Mutating a minibinder against a gammaproteobacterial thioesterase

The target is a thioesterase from Gammaproteobacteria.

Target sequence: MAGVRTFSGVAHTWLCDEMGHMNTRNYVGMFDDAMQHFMLVLGHNAMVEGQRRLGWADVRHEIDYKAEVPEGALVHVECEVLRVGNSSITYRQTLILSESNEVAAVNKATSVLFDLKQRSATSIPDMMRERAALRLAEDAA

Starting binder sequence: MRVEIVVELKVKVGDWQRFDFEKNGKKFRIIVNEKKRRYRLYSLDGDEPVELEITKAKVERLSPTTLRVIIDTDLPDN

Modelled complex:
């Protein structure tokens, strides 16, 4: 029932501020890395012919910061789908302290599928809709 | 193995919908696209959903919004 783990990392010294905690910029960076892997799970593989002209544009992030991430902490991100629109997917990313399972932050994000040649939004293919349904969160509408 | 679930469809059916259920202490997930008459069944026993082969499926409409879905899969019976 947990989301898909799409990122694992370490709060390295260079990701942290003088207080010894990961700064906000790097929470977003980890969410972005997780999003890239999540879209592969949902069926977008840029190495597949016919899909290399498709890309994702981020249109909204709503981030709740719940706990600090101390320097040296092991973290991971889990992703799950909240809704699939015509050209968009809304999903939840949860940044988790791996050693304690404490939630450090939650991001509700919306991304739009783009045809890079036409520079316009395009419909989510049925295969991606099918994979997204498999990953729907329990509280999804 | 035969599994059975009663599902309540959303009013505007036209996309994939997800339903979870249990049988014999095991957890399952089915995704349903009623418009396309497509069904996919998964075991949730492990860390990741594992797709199960559907060998036969039967759908009985119980009401305008309720379906009973009966699926034979290649898992052994308990």
């Amino acid at each position: 029932m947990a989301g898909v783990r799409t990122f694992s990392g370490v709060a390295h010294t260079w990701l942290c501020d003088e207080m010894g905690h990961m700064n906000t910029r790097n929470y977003v960076g980890m969410f972005d890395d997780a999003m890239q892997h999540f879209m592969l799970v949902l069926g977008h593989n840029a190495m597949v012919e016919g899909q290399r002209r498709l890309g994702w544009a981020d249109v909204r992030h709503e981030i709740d910061y719940k706990a600090e991430v101390p320097e040296g902490a092991l973290v991971h991100v889990e992703c799950e789908v909240l809704r699939v629109g015509n050209s968009s997917i809304t999903y939840r990313q949860t940044l988790i302290l791996s050693e304690s399972n404490e939630v450090a932050a939650v991001n509700k994000a919306t991304s739009v599928l783009f045809d890079l040649k036409q520079r316009s939004a395009t419909s989510i293919p049925d295969m991606m809709r099918e994979r997204a349904a498999l990953r729907l969160a329990e509280d999804a509408a | 193995m035969r599994v059975e679930i009663v599902v309540e469809l959303k009013v505007k059916v036209g996309d994939w919908q997800r339903f979870d259920f249990e049988k014999n202490g095991k957890k399952f997930r089915i995704i349903v696209n009623e418009k396309k008459r497509r069904y996919r069944l998964y075991s949730l026993d492990g860390d990741e959903p594992v797709e199960l082969e559907i060998t036969k499926a039967k759908v009985e409409r119980l009401s305008p919004t309720t379906l009973r879905v009966i699926i034979d899969t290649d898992l052994p019976d308990n």

Every structure and binding outcome here is a computed prediction, not a measurement.

1. What does W16K+R29Y+K36H do to the starting design? It is predicted to impair binding severely. In the starting binder, Trp16 lies against target Arg129, Glu130 and Ala133 and hydrogen-bonds to Asp126. Binder Arg29 hydrogen-bonds to the backbone of target Leu134, and binder Lys36 forms a salt bridge with Asp126. The variant cannot be placed reliably on the target. Losing an aromatic surface and these polar links could explain that, but no mutation can be singled out. The starting design remains the current lead.

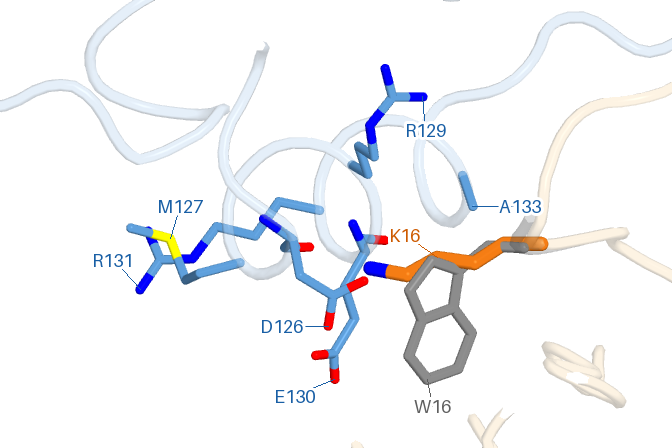
W16K overlaid on the earlier pose near target Asp126, Arg129, Glu130 and Ala133, with the old side chain gray, the new one orange and target residues blue. In every panel, a dashed line is a polar contact in that particular model; the text counts only contacts that most of the models share.

2. How does K36L+Y42S compare with the current lead? It ranks far lower and is discarded. Leucine cannot replace binder Lys36 as a charge partner for target Asp126, and serine lacks the ring that binder Tyr42 rests on target Leu134. No convincing complex emerges, and either loss could be responsible.

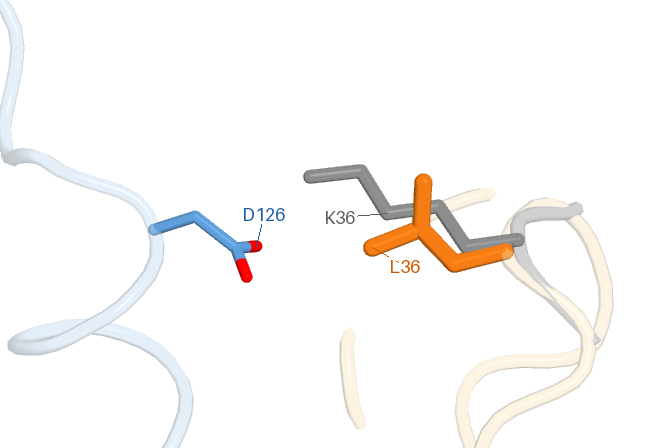
K36L shown with target Asp126.

3. What happens with W16Y+R38A? Predicted affinity rises, and this variant becomes the current lead. On the binder's third strand, Tyr16 keeps the hydrogen bond to target Asp126 and lies against Asp126, Arg129 and Glu130 in a target helix. Binder Ala38 gives up the arginine's salt bridges to Asp126 and Glu130, and binder Ile31 and Arg40 stop packing against Glu130. Meanwhile, binder Val13 gains contact with target Val84 and Arg129, and binder Val11 with target Leu136. Smaller side chains may let the sheet settle more favorably, though the two mutations' contributions cannot be separated.

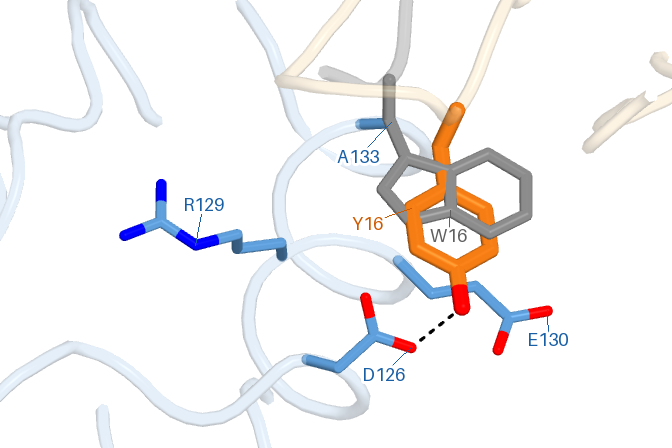
W16Y beside target Asp126, Arg129, Glu130 and Ala133.

4. Where does V13Y+R40Q rank? Far lower than the current lead, which is retained. Binder Val13 sits among target Val84, Arg129 and Ala133, where tyrosine may be too bulky. Glutamine also removes the charge that pairs binder Arg40 with target Glu130. Both explanations are tentative, since the variant has no dependable bound model.

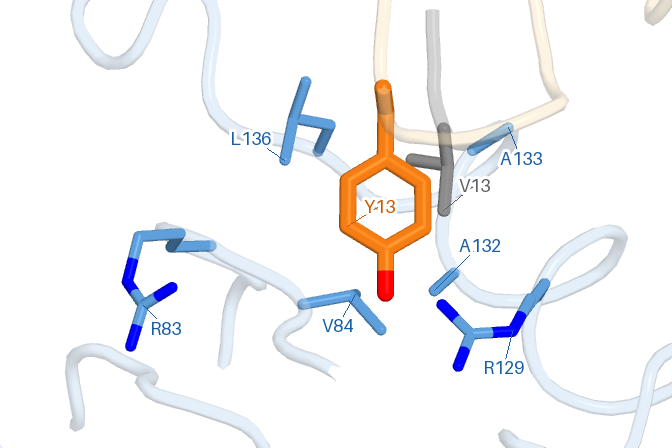
V13Y overlaid on the earlier pose, with target Val84, Arg129, Ala132, Ala133 and Leu136.

5. What is the effect of V13T+R29Y? The pair is expected to reduce affinity sharply and is dropped. Threonine resembles binder Val13 in size but brings a hydroxyl to the nonpolar surface of target Val84 and Ala133. Tyrosine may not reproduce the hydrogen bond from binder Arg29 to the backbone of target Leu134. With the variant's placement uncertain, neither cause is established.

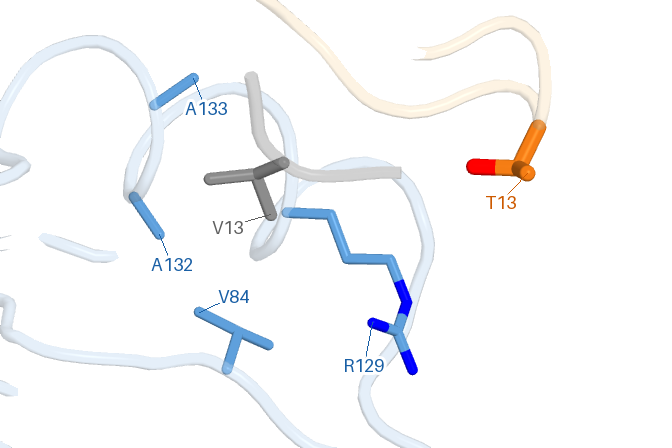
V13T overlaid on the earlier pose, with target Val84, Arg129, Ala132 and Ala133.

6. How does the binder respond to R29I+E48P? Predicted affinity falls steeply, so the current lead stands. Isoleucine's side chain cannot hydrogen-bond to target Leu134, while proline removes the salt bridge from binder Glu48 to target Arg135 and may reshape its loop. The prediction offers no trustworthy arrangement in which to tell these effects apart.

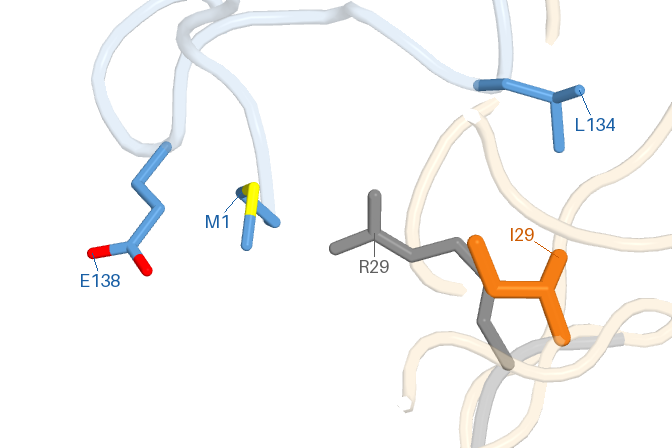
R29I near target Met1, Leu134 and Glu138.

7. Does Q17N make a difference? It is predicted to improve binding and joins the current lead. Neither glutamine nor asparagine at this binder strand position makes lasting contact with the target. Elsewhere, binder Val13 gains contact with target Ala132, while binder Val11 loses its packing against target Leu136. An indirect adjustment of the sheet is possible, but the contacts do not clearly explain the gain.

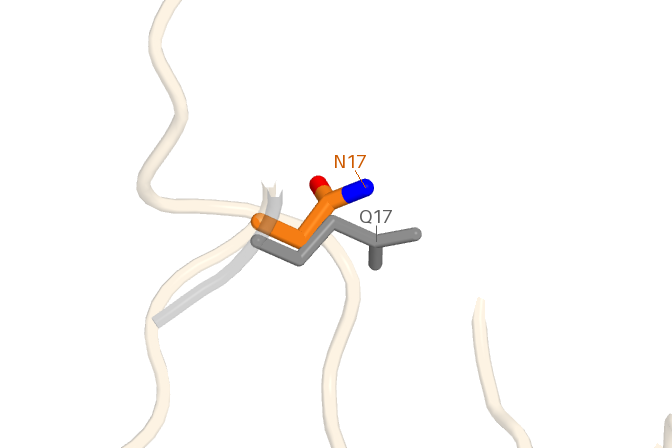
Q17N, with no target residue close enough to draw.

8. What follows from E48D? The variant ranks about the same and is not adopted. Aspartate in this binder loop preserves the salt bridge to target Arg135, suggesting that either length of acidic side chain can reach it.

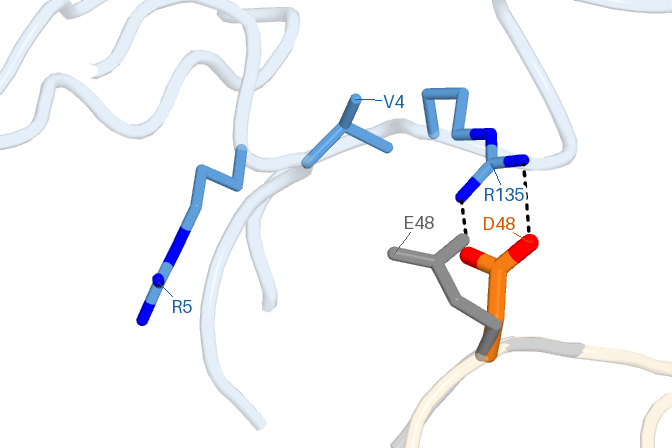
E48D with target Val4, Arg5 and Arg135.

9. How does I31V fare? It ranks far lower, and the current lead keeps isoleucine. On the binder's fourth strand, Ile31 touches target Ala133, whereas Val31 touches target Leu134 instead. Alanine projects very little from a helix, so the extra carbon of isoleucine may be needed to close the gap. Even a conservative mutation can carry a large predicted cost.

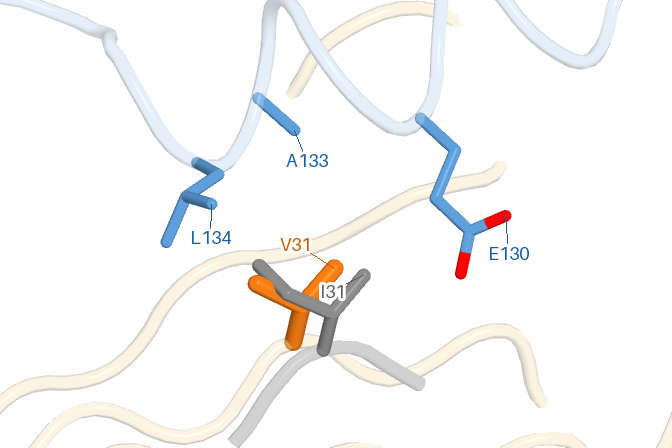
I31V beside target Glu130, Ala133 and Leu134.

10. What does K36N+R40K do? It is expected to reduce affinity and is set aside. Binder Lys40 maintains the salt bridge to target Glu130, but binder Asn36 loses the one to target Asp126, which now lies near the similarly charged binder Asp15. Binder Val13 also loses contact with target Ala132. New contacts from binder Val11 to target Leu136 and from binder Arg29 to target Glu138 apparently do not compensate. Poorer charge matching around Asp126 is a plausible cause, though R40K may contribute.

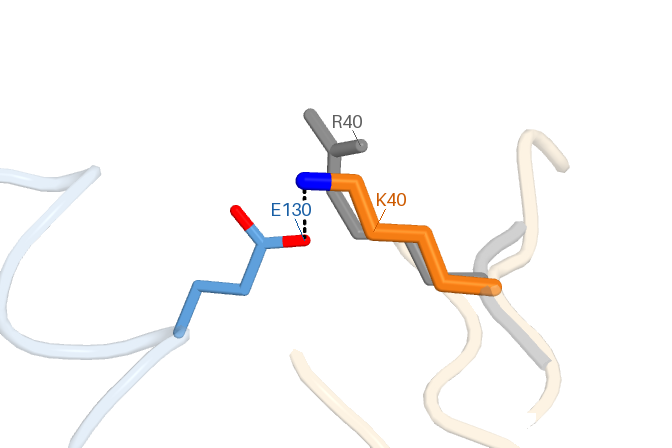
R40K shown with target Glu130.

11. What is the outcome of Y42S+L44I+E48D? Predicted affinity falls a long way, and none of these mutations is kept. In the current lead, binder Tyr42, Leu44 and Glu48 contact target Leu134, Met1 and Arg135, respectively; the variant yields no reliable complex. E48D alone makes little difference, which casts suspicion on the other two. Y42S also occurs in variant 2, consistent with a need for the ring, but neither variant isolates it.

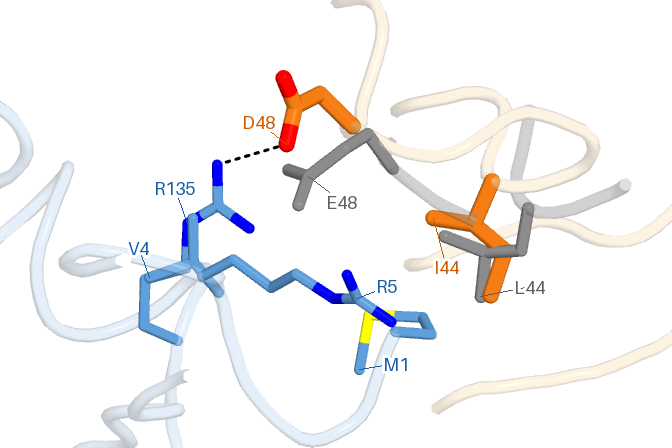
E48D and L44I with target Met1, Val4, Arg5 and Arg135.

12. How does Y16D+R29V+D47W affect the design? It is predicted to impair binding greatly and is rejected. Aspartate replaces the ring of binder Tyr16 with a negative charge near target Asp126 and Glu130. Valine cannot supply the hydrogen bond from binder Arg29 to target Leu134, and tryptophan adds bulk at binder Asp47, a loop residue with no persistent target contact. The bound arrangement is unresolved, so any of these may matter.

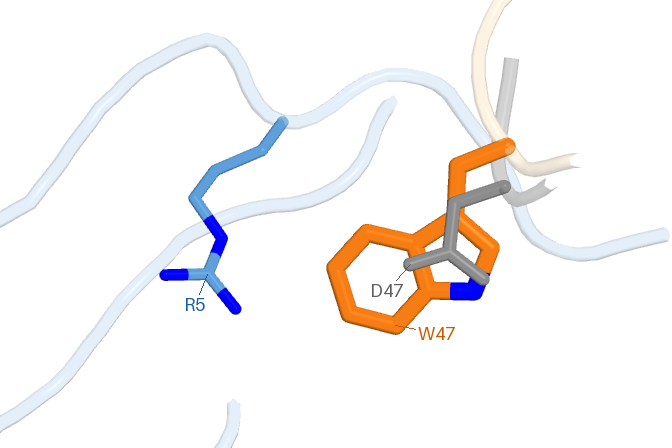
D47W overlaid on the earlier pose, near target Arg5.

13. What comes of Y39F? Predicted affinity is essentially unchanged, and the current lead stays. Neither ring at this position on the binder's fifth strand consistently meets the target, so the hydroxyl appears to contribute little.

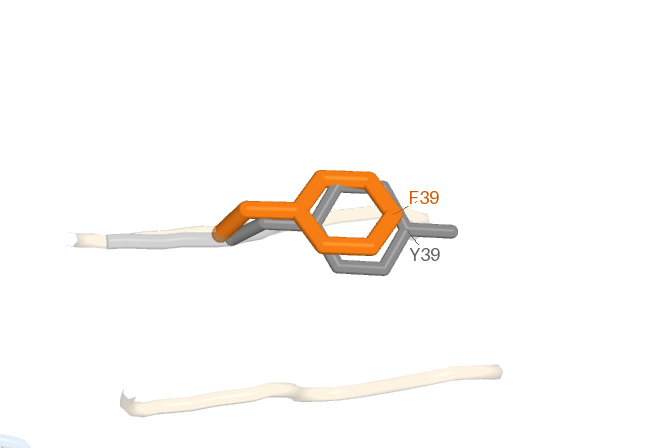
Y39F, with no target residue near enough to show.

14. Where does E4D+V11K+A38R stand? It ranks higher and becomes the current lead. Binder Val11 only grazes target Leu136, whereas Lys11 lies along target Glu138 and hydrogen-bonds to its backbone. Binder Arg18 and Arg29 gain salt bridges to Glu138 too. The restored binder Arg38 rests against target Glu130 and takes over its salt bridge from binder Arg40, while binder position 4 still makes no stable contact. Fuller engagement of the acidic target tail may explain the gain, but no mutation can claim it alone.

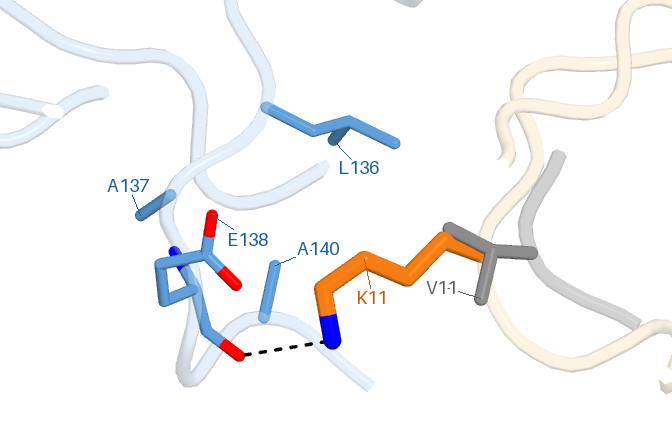
V11K beside target Leu136, Ala137, Glu138 and Ala140.

15. What results from D20Q+R29K+K36N? The combination is predicted to impair binding and is not carried forward. Glutamine removes the like-charge pairing of binder Asp20 with target Glu138. Binder Lys29 keeps the hydrogen bond and packing at target Leu134 but loses the salt bridge to Glu138, and binder Asn36 only brushes target Asp126. Binder Arg18 shifts its packing from target Leu136 to Ala133, and binder Arg40 pairs with target Glu130 again. The lost salt bridges may outweigh the gains, in keeping with variant 10, which shares K36N.

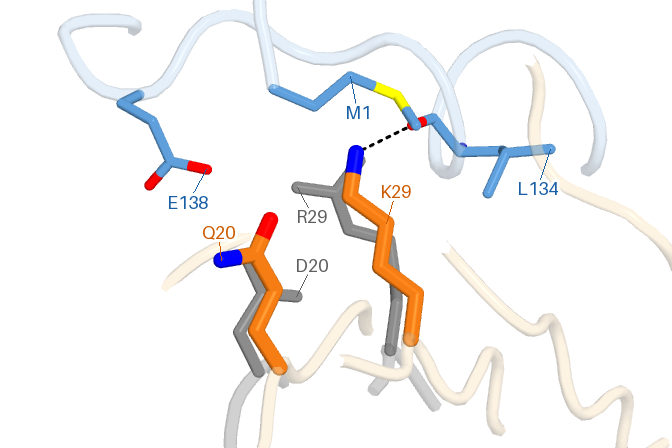
R29K and D20Q with target Met1, Leu134 and Glu138.

16. What does R29I do by itself? It is expected to reduce affinity markedly, so arginine stays. Binder Ile29 still touches target Leu134 but loses the hydrogen bond to its backbone and the salt bridge to target Glu138. Other contacts go too: binder Lys11's packing against Glu138, binder Val13's against target Ala132, and binder Arg18's hydrogen bond to target Leu136. This suggests that position 29 needs polar interactions as well as packing, and that they help hold neighboring contacts in place.

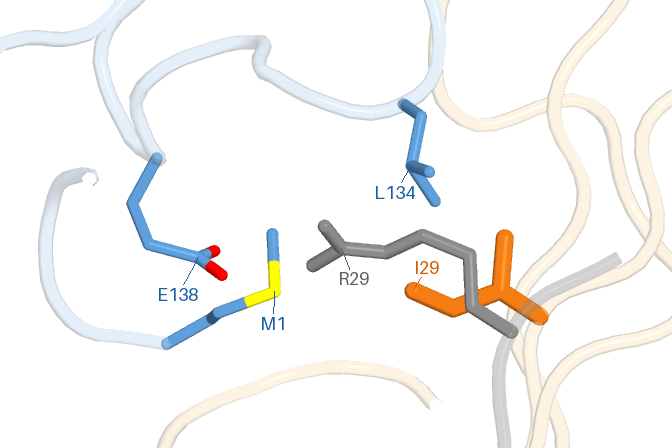
R29I shown with target Met1, Leu134 and Glu138.

The best design overall is variant 14, which ranks far higher than the start. It carries E4D+V11K+W16Y+Q17N, with position 38 back at its original arginine.

Final binder sequence: MRVDIVVELKKKVGDYNRFDFEKNGKKFRIIVNEKKRRYRLYSLDGDEPVELEITKAKVERLSPTTLRVIIDTDLPDN

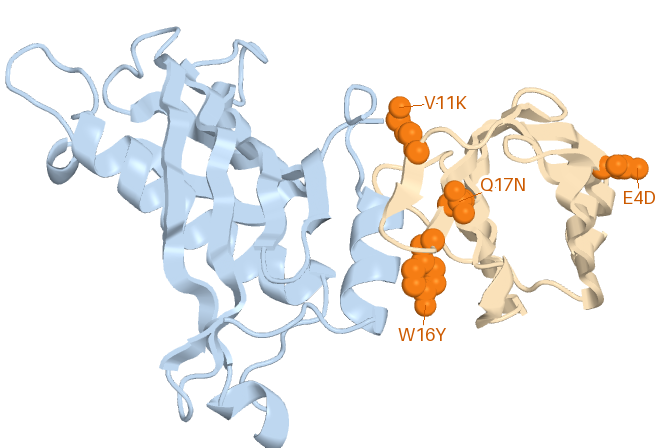
The final complex, with the target pale blue, the binder pale orange and side chains that differ from the start as orange spheres.

The predictions favor a binder sheet that covers the target helix from Asp126 to Arg135 and the tail beyond it. For packing, they favor a compact nonpolar binder Val13 against target Val84, Ala132 and Ala133, binder Ile31 against Ala133 and Leu134, and probably the ring of binder Tyr42 over Leu134. Binder position 16 appears to suit an aromatic side chain that can hydrogen-bond to target Asp126.

Around this patch, they favor complementary charges: binder Lys36 for target Asp126, binder Arg38 or Arg40 for target Glu130, and either acidic residue at binder position 48 for target Arg135. The long, basic binder residues Lys11, Arg18 and Arg29 donate hydrogen bonds to the target backbone from Leu134 to Glu138, and the arginines also pair with Glu138. The clearest mutations to avoid are I31V and R29I, each costly in the predictions on its own. Combined mutations argue more tentatively against a bulky or polar residue at binder position 13, losing the ring at 16 or 42, and removing the positive charge at 36.